# An antibody Fv against male specific serum polypeptide beta 2

The surface this antibody covers on male specific serum polypeptide beta 2, from tephritid fruit flies, is a patchwork of loop and helix. It joins a short segment near the N-terminus to a later stretch of mixed acidic and hydrophobic residues.

Target sequence: MKYFIVILAAVVLAQAADDDYKLKTPEEFNAMARECHREFPFSKELQNQEDNLDFSDDETVRKYEVCFYRKLGILDADNNFNGDRLVKQFEAVLDVEGIEQKVNNCVDKNEQGRPVDEYVSRIQRCIDKTDIAPNLLKVIGKL

Starting design: VH: QVQLVQSGAEVKKPGASVKVSCKAFGYTFTSHLIHWVRQAPGQGLEWVGWIDTSSGNTNYAQKFQGRVTMTRDTSISTAYMELSRLRSDDTAVYYCARTRNRRPRLYIWGQGTMVTVSS VL: DIQMTQSPSSVSASVGDRVTIACRASESIGFWLNWYQQRPGKAPQLLIYAATILASGVPSRFSGSGSGTDFTLTINSLQPEDFATYYCQQEDDDSVTFGGGTKLEIK

Modelled complex:
Amino acid sequence: MKYFIVILAAVVLAQAADDDYKLKTPEEFNAMARECHREFPFSKELQNQEDNLDFSDDETVRKYEVCFYRKLGILDADNNFNGDRLVKQFEAVLDVEGIEQKVNNCVDKNEQGRPVDEYVSRIQRCIDKTDIAPNLLKVIGKL
Amino acid sequence: QVQLVQSGAEVKKPGASVKVSCKAFGYTFTSHLIHWVRQAPGQGLEWVGWIDTSSGNTNYAQKFQGRVTMTRDTSISTAYMELSRLRSDDTAVYYCARTRNRRPRLYIWGQGTMVTVSS
Amino acid sequence: DIQMTQSPSSVSASVGDRVTIACRASESIGFWLNWYQQRPGKAPQLLIYAATILASGVPSRFSGSGSGTDFTLTINSLQPEDFATYYCQQEDDDSVTFGGGTKLEIK
């Protein structure tokens, strides 16, 4: 009597999964920013705050930021913020040293379960303290 | 300040080898790739290859495969390029250059090392 | 390997002129193209990355355009310091390939 021995393959390479994330071109990156600004228009005061990288906590700004990161494919439908994708996308379009470390210092997993707009805003305000932010504004035509 | 400083000019005979050094200052040497690019007199830029200064892994342009060896010494923050079986058409300025991430954007360049191969 | 072809090989122009330099890839490289400026006797310097983005400190009279296989560097209102050789470079694969260069000379 012959029988098949089912060999359960151990998951040896679970950490090396490929990511099919398609990097956005500079033109696409800019178009997504413009689309989100049209969807969530900034008042003159908010435009001045953006130019100075000195945002007060504002609902329109948070909605814009959620819109932008969803269009980039960084924030997914389950509200997970993909830091590895953000690193790759920023490295593609920005002339900044140490992007990986700067982004990784700012991204967390929302362990306290805050609303998505507060979660994304926390990340963005952390990034705003680095030289990523002024360079990002140059790329999207704001500086 | 971030800087790459290369060894001095070399004069070699055909068939010899040359080893050019590139010493890094002002940053963590193992955090960036080092590329090597050459330029024959009056000619364009030609990529030779890169070294990952952390791992020691290399990638060489096919033209130089089998004749070039790139190494580094992390204890003195120095990268090396050795080119063997020299020919007169290897006469060029050899540059080292540094990236900021794994993308091959060459932000910081050394001053160049003239290598002259003549009989 | 991806071949990069620049044209023209040289161009003569006067201070104040507008100059356009072309770069063509043998296959699509998306937007993954860089431009370098090399002044006589100096090492090259990064000028533009990702086809269109100016590197830090580069004057706004420089601009880059194109995607896929065809790319253009434009210099508006040439200055004396702009007389140099310009190289394109692809970054779409593991190898690095430069164009042959375009020498910009004073007329």

Numbering is sequential along each chain. At the start, heavy CDR-H3 meets target Glu91, Ala92, Asp95 and Glu97. The light chain covers target Leu23 to Pro26, Ala92 to Asp95, and Val139. All structures and effects described here are computed predictions, untested by experiment. Each mutant is built on the current lead and compared with it.

## Heavy N101T

With heavy N101T, predicted binding gets much worse. Heavy Asn101, in CDR-H3, rests against target Glu91. The mutant cannot be placed reliably, so it is only an inference that threonine's branched side chain fits poorly in the loop as it stands. The starting design remains the lead.

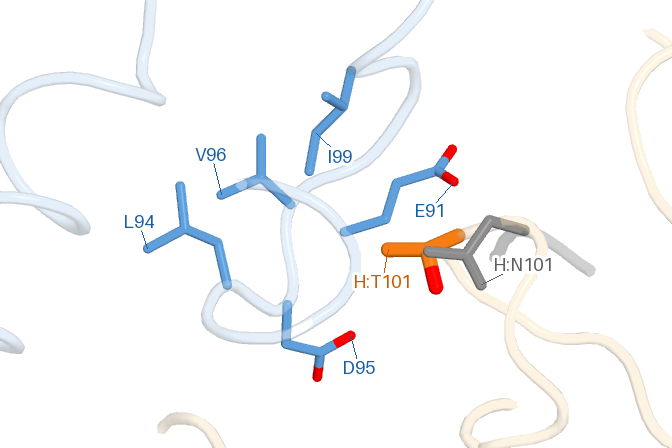
Heavy N101T, with the old side chain gray, the new one orange, and target residues including Glu91, Leu94 and Asp95 blue. Each close-up shows one of several predicted models, with close polar atoms joined by dashes; the discussion ignores those that don't recur across predictions.

## Heavy Y107R

Bearing heavy Y107R, the antibody is predicted to bind more strongly. The CDR-H3 tyrosine lies against target Asp95, whereas arginine forms a salt bridge with it, a charge match that probably explains the gain.

Neighbouring contacts shift too. Heavy Arg100 loses its salt bridge and hydrogen bond to target Asp95 and its packing against Glu97, but gains a backbone-to-backbone hydrogen bond with Gly98. Heavy Arg102 now touches target Glu91, and heavy Arg105 bonds to the backbone of target Leu94. This mutant becomes the lead.

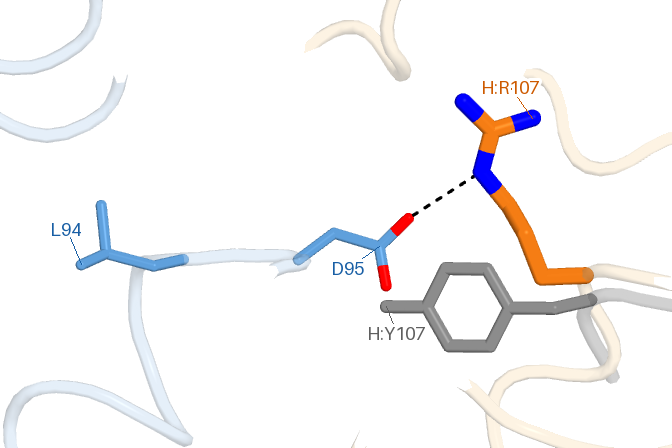
Heavy Y107R beside target Leu94 and Asp95.

## Heavy H32Y

Following heavy H32Y, the antibody is expected to bind far less tightly. Heavy His32, in CDR-H1, hydrogen-bonds to target Glu97. The larger tyrosine may be hard to accommodate in this design, though there is no dependable structure to check. Histidine stays.

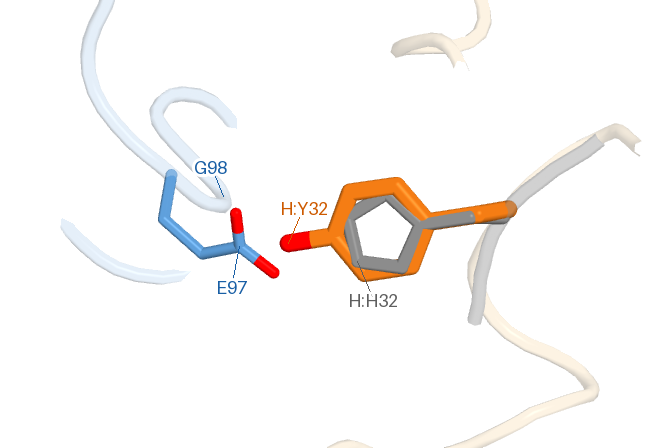
Heavy H32Y laid onto the earlier design's pose, near target Glu97 and Gly98.

## Light F31Y

When it comes to light F31Y, predicted binding gets worse. Light Phe31, in CDR-L1, lies across target Lys24, Thr25 and Pro26. An added hydroxyl could be costly to bury there, but the tyrosine's placement is uncertain. The mutation is dropped.

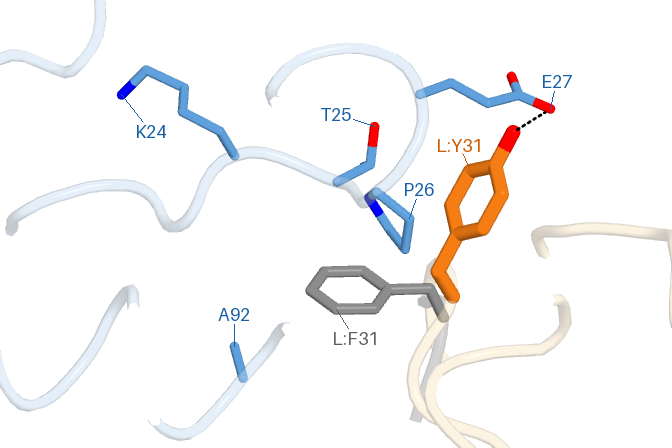
Light F31Y with target Lys24 to Glu27 and Ala92.

## Light F31H and W32T

Bearing light F31H and W32T, the antibody binds much less strongly in the prediction. In the current lead, light Phe31 covers target Lys24 to Pro26, and light Trp32 touches target Leu23 and Ala92. Smaller, more polar replacements plausibly weaken this CDR-L1 packing. No clear binding arrangement emerges, and the two effects cannot be separated. Neither mutation is kept.

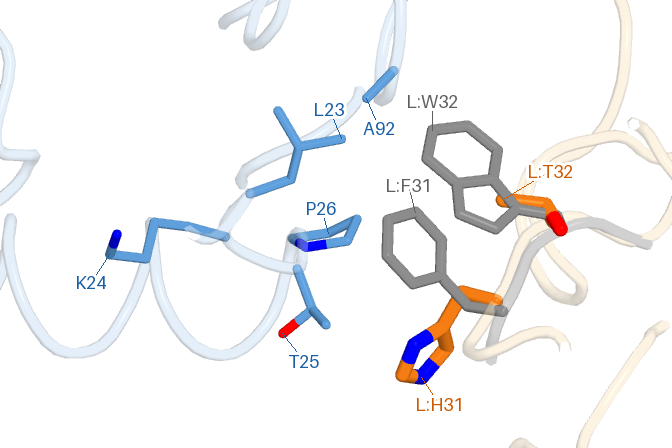
Light F31H and W32T with target Leu23 to Pro26 and Ala92.

## Light F31Q and W32Y

Following light F31Q and W32Y, modelled binding is less tight. Light Gln31 keeps target Thr25 and adds a hydrogen bond to Glu27, but loses the phenylalanine's contacts with Lys24 and Pro26. Light Tyr32 keeps target Leu23 and loses Ala92. The new polar bond apparently does not repay the lost packing, and the lead is unchanged.

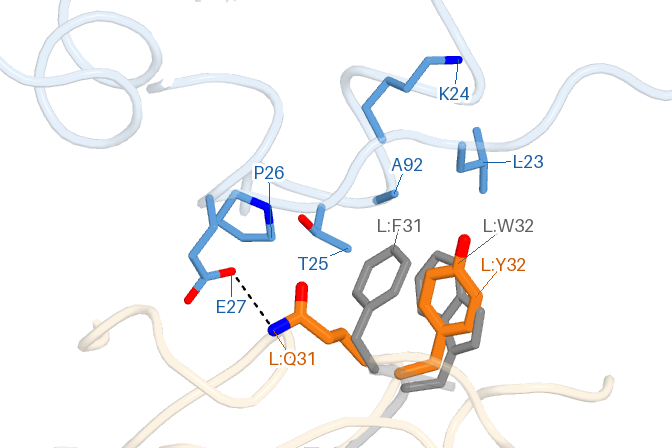
Light F31Q and W32Y with target Leu23 to Glu27 and Ala92.

## Heavy R102L

With heavy R102L, computed binding gets far worse. Heavy Arg102, in CDR-H3, lies against target Glu91 and forms salt bridges with Glu91 and Glu100. Leucine cannot pair with either acid, which is the likely cause, although the mutant's own contacts are unresolved. Arginine stays.

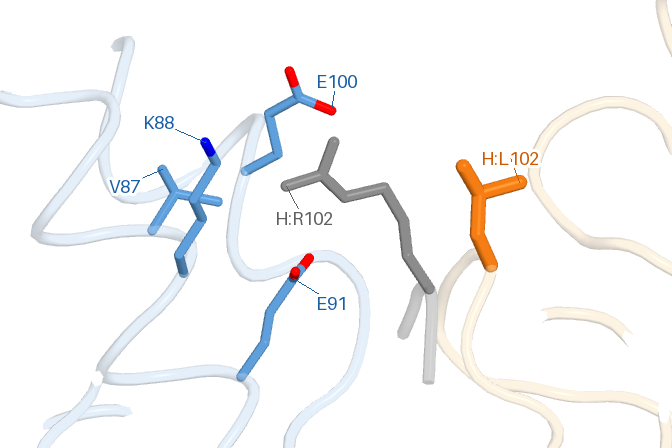
Heavy R102L laid onto the earlier design's pose, near target Val87, Lys88, Glu91 and Glu100.

## Heavy R100L

Bearing heavy R100L, the antibody binds with about the same predicted strength. Heavy Arg100 touches target Asp95 and shares a backbone hydrogen bond with Gly98. Leucine lacks that bond here but spreads across target Asp95, Val96 and Glu97, while heavy Asn101 loses its hydrogen bond to the target Leu94 backbone. Broader packing seems to offset the lost bonds. The current lead stands.

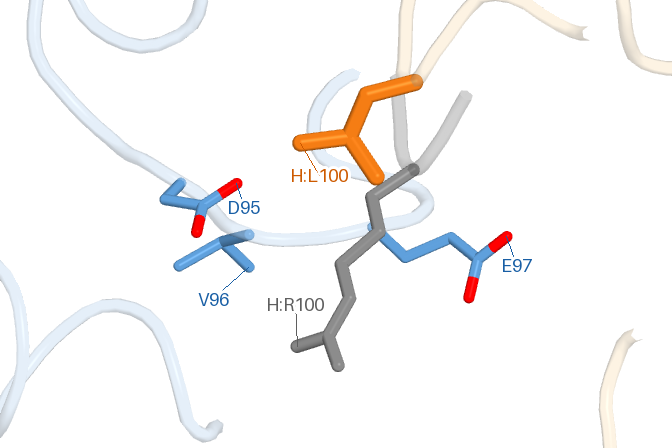
Heavy R100L beside target Asp95, Val96 and Glu97.

## Heavy R105K and light F31I

Following heavy R105K and light F31I, the antibody is expected to bind much less tightly. Heavy Arg105, in CDR-H3, hydrogen-bonds to the backbone of target Glu91, Ala92 and Leu94, a spread that lysine's single amine would struggle to span. Isoleucine lacks the flat ring that light Phe31 lays over target Lys24 to Pro26. Either mutation could be responsible, and the mutant yields no trustworthy complex. Both are dropped.

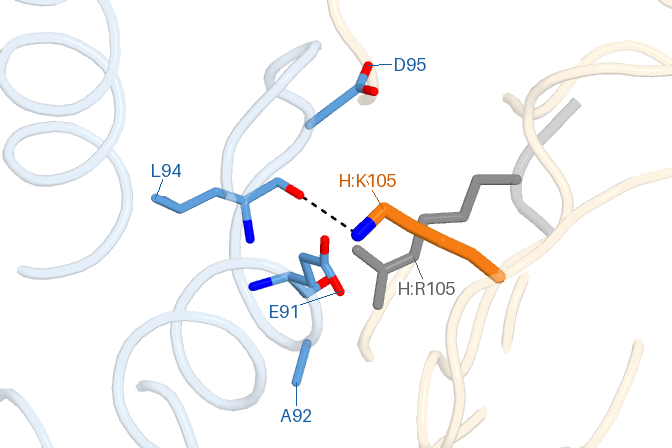
Heavy R105K with target Glu91, Ala92, Leu94 and Asp95.

## Light A50I

As for light A50I, predicted binding gets much worse. Light Ala50, in CDR-L2, only grazes target Pro26 and Ala92. Such faint contact need not mean spare room, and isoleucine may crowd the interface, though its position cannot be established. Alanine stays.

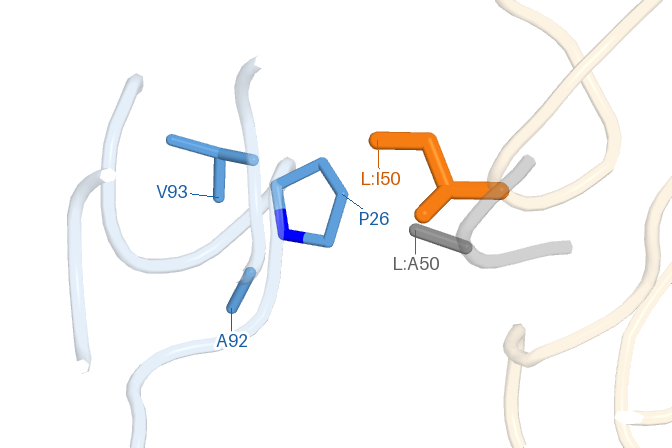
Light A50I near target Pro26, Ala92 and Val93.

## Heavy R100H

Bearing heavy R100H, the antibody is predicted to bind less strongly. Whether the arginine's contacts with target Asp95 and Gly98 survive is unclear, since the mutant has no well-defined placement. Leucine is tolerated here, so histidine's rigid, polar ring is a likelier problem than lost charge. The mutation is not kept.

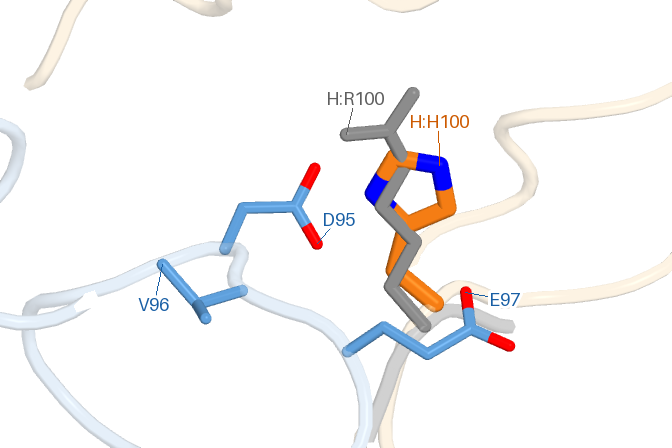
Heavy R100H beside target Asp95, Val96 and Glu97.

## Heavy R100L and N101T

Following heavy R100L and N101T together, the antibody is expected to bind more tightly. Heavy Leu100 retains the contact with target Asp95 and the backbone bond to Gly98, and adds packing against Glu97. Heavy Thr101 keeps target Glu91 and trades the asparagine's bond to the Leu94 backbone for contact with Asp95.

Alone, R100L is neutral, and N101T is very harmful in the starting design. Threonine's value thus appears to depend on the surrounding loop, which now also carries Arg107. Both mutations enter the lead.

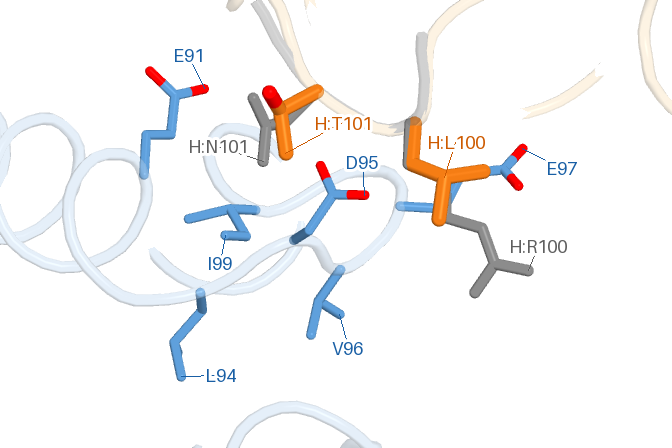
Heavy R100L and N101T with target Glu91, Leu94 to Glu97 and Ile99.

## Heavy T99S, heavy L100H and light T52S

With heavy T99S, heavy L100H and light T52S, predicted binding gets far worse. Heavy Thr99 has no steady target contact, and light Thr52, in CDR-L2, just brushes target Pro26. Heavy Leu100 engages target Asp95, Glu97 and Gly98, so histidine is again a suspect. With the mutations combined and no reliable structure, the cause stays open. None is kept.

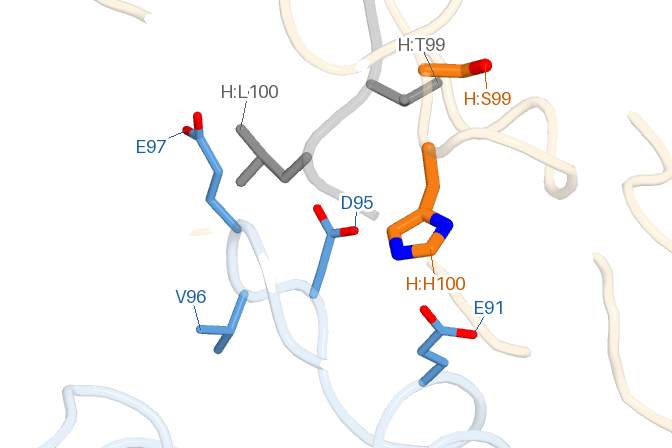
Heavy T99S and L100H laid onto the earlier design's pose, near target Glu91 and Asp95 to Glu97.

## Heavy R107Q

Bearing heavy R107Q, the antibody is modelled to bind much less strongly. Neutral glutamine cannot replace the salt bridge from heavy Arg107 to target Asp95, and the mutant finds no convincing fit. Since arginine also outperforms tyrosine, positive charge appears to be what matters here. Arginine stays.

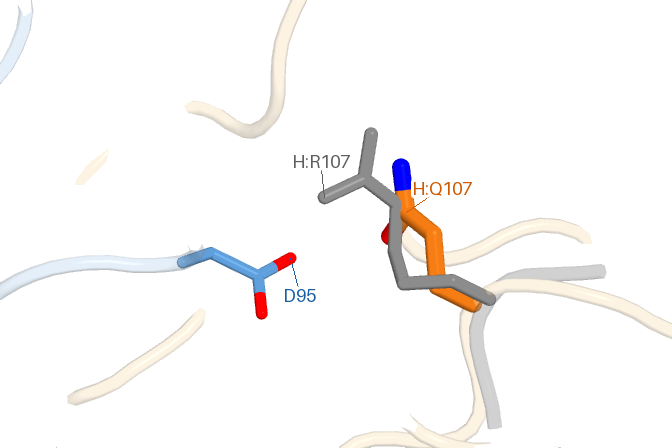
Heavy R107Q beside target Asp95.

## Light W32L

Following light W32L, the antibody is predicted to bind more tightly. Leucine keeps the tryptophan's contact with target Leu23 and gives up Ala92, while neighbouring light Phe31 gains contacts with target Lys24 and Val93 relative to the current lead. A smaller side chain that is still hydrophobic may let that ring settle more closely. The mutation is carried forward.

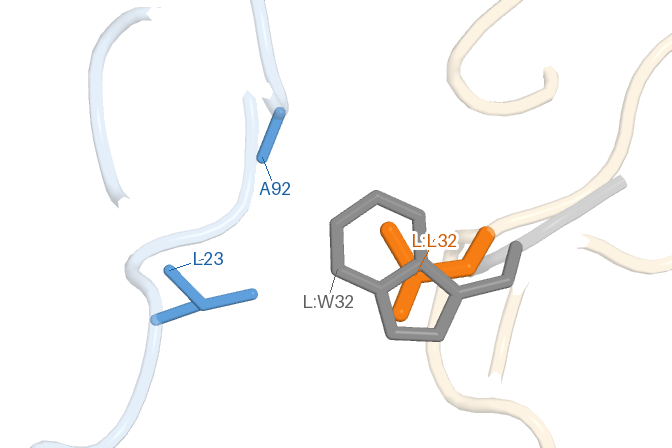
Light W32L with target Leu23 and Ala92.

## Heavy H32Y on the current lead

When it comes to heavy H32Y in this background, predicted binding gets worse. Tyrosine, like histidine, both touches and hydrogen-bonds to target Glu97, and heavy Arg103 gains contact with target Ala92. These contacts do not explain the decline. The lead keeps histidine.

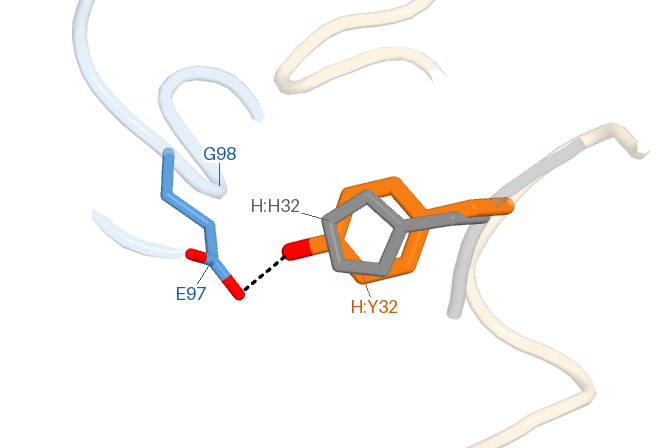
Heavy H32Y beside target Glu97 and Gly98.

## Heavy H32Y, light D92Y and light S95R

Bearing heavy H32Y with light D92Y and S95R, the antibody is predicted to bind more strongly. Heavy Tyr32 rests against target Glu97 without the histidine's hydrogen bond, and light Ile53 loses contact with target Val139. Light positions 92 and 95, in CDR-L3, make no steady target contact before or after.

The contacts do not account for the gain. Because H32Y alone is harmful, the light pair appears to contribute, perhaps by making the antibody more positive near an acidic surface, but neither member can be singled out. All three mutations are kept.

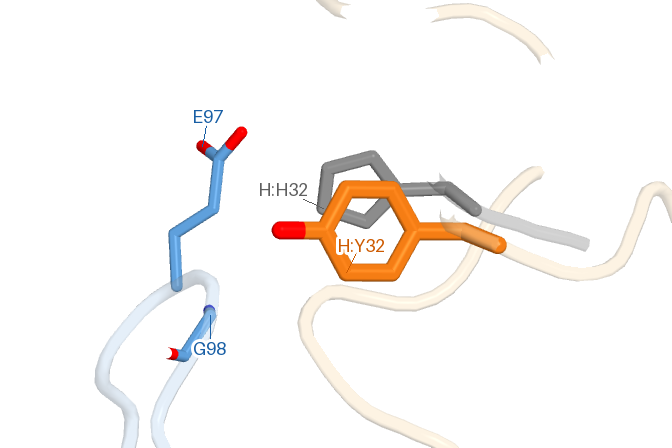
Heavy H32Y with target Glu97 and Gly98.

## The resulting design and what the target favors

The best design carries heavy H32Y, R100L, N101T and Y107R with light W32L, D92Y and S95R. It is predicted to bind far better than the start, and its interface is modelled with confidence.

Final design: VH: QVQLVQSGAEVKKPGASVKVSCKAFGYTFTSYLIHWVRQAPGQGLEWVGWIDTSSGNTNYAQKFQGRVTMTRDTSISTAYMELSRLRSDDTAVYYCARTLTRRPRLRIWGQGTMVTVSS VL: DIQMTQSPSSVSASVGDRVTIACRASESIGFLLNWYQQRPGKAPQLLIYAATILASGVPSRFSGSGSGTDFTLTINSLQPEDFATYYCQQEYDDRVTFGGGTKLEIK

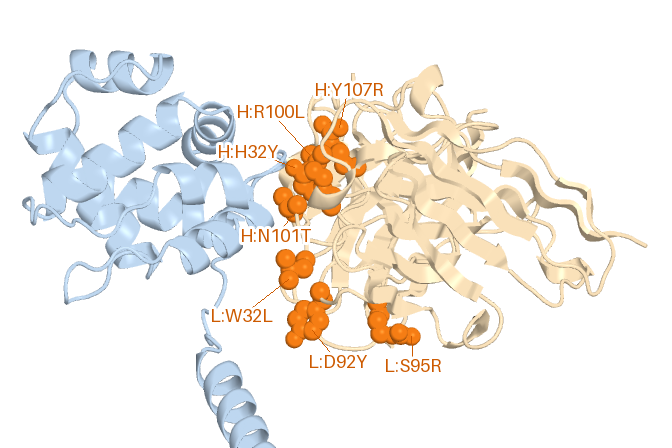
The whole final complex, with the target pale blue, the antibody pale orange and side chains that differ from the start as orange spheres.

The predictions favor arginines in heavy CDR-H3 facing the target's acidic stretch. Heavy Arg107 pairs with target Asp95, heavy Arg102 with target Glu100, and heavy Arg98, which is never varied, with target Glu97. Heavy Arg105 holds the target backbone at Glu91, Ala92 and Leu94. Not every position needs charge: heavy Leu100 and Thr101 are favored together, covering target Asp95 to Glu97, Glu91 and Ile99.

On the light chain, the predictions favor hydrophobic packing. Light Phe31 spans target Leu23 to Pro26, Ala92 and Val93, and does best with leucine beside it at position 32. Light Tyr49 and Ile53, also never varied, complete the patch: the tyrosine lies along target Val93 to Asp95 and hydrogen-bonds to that backbone, and the isoleucine meets target Pro26 and Val93.

The predictions argue against neutral replacements for heavy Arg102 or Arg107, histidine at heavy 100, bulk at light 50, and replacing light Phe31. They favor heavy Thr101 and Tyr32 only alongside their accompanying mutations, so avoid transferring either alone.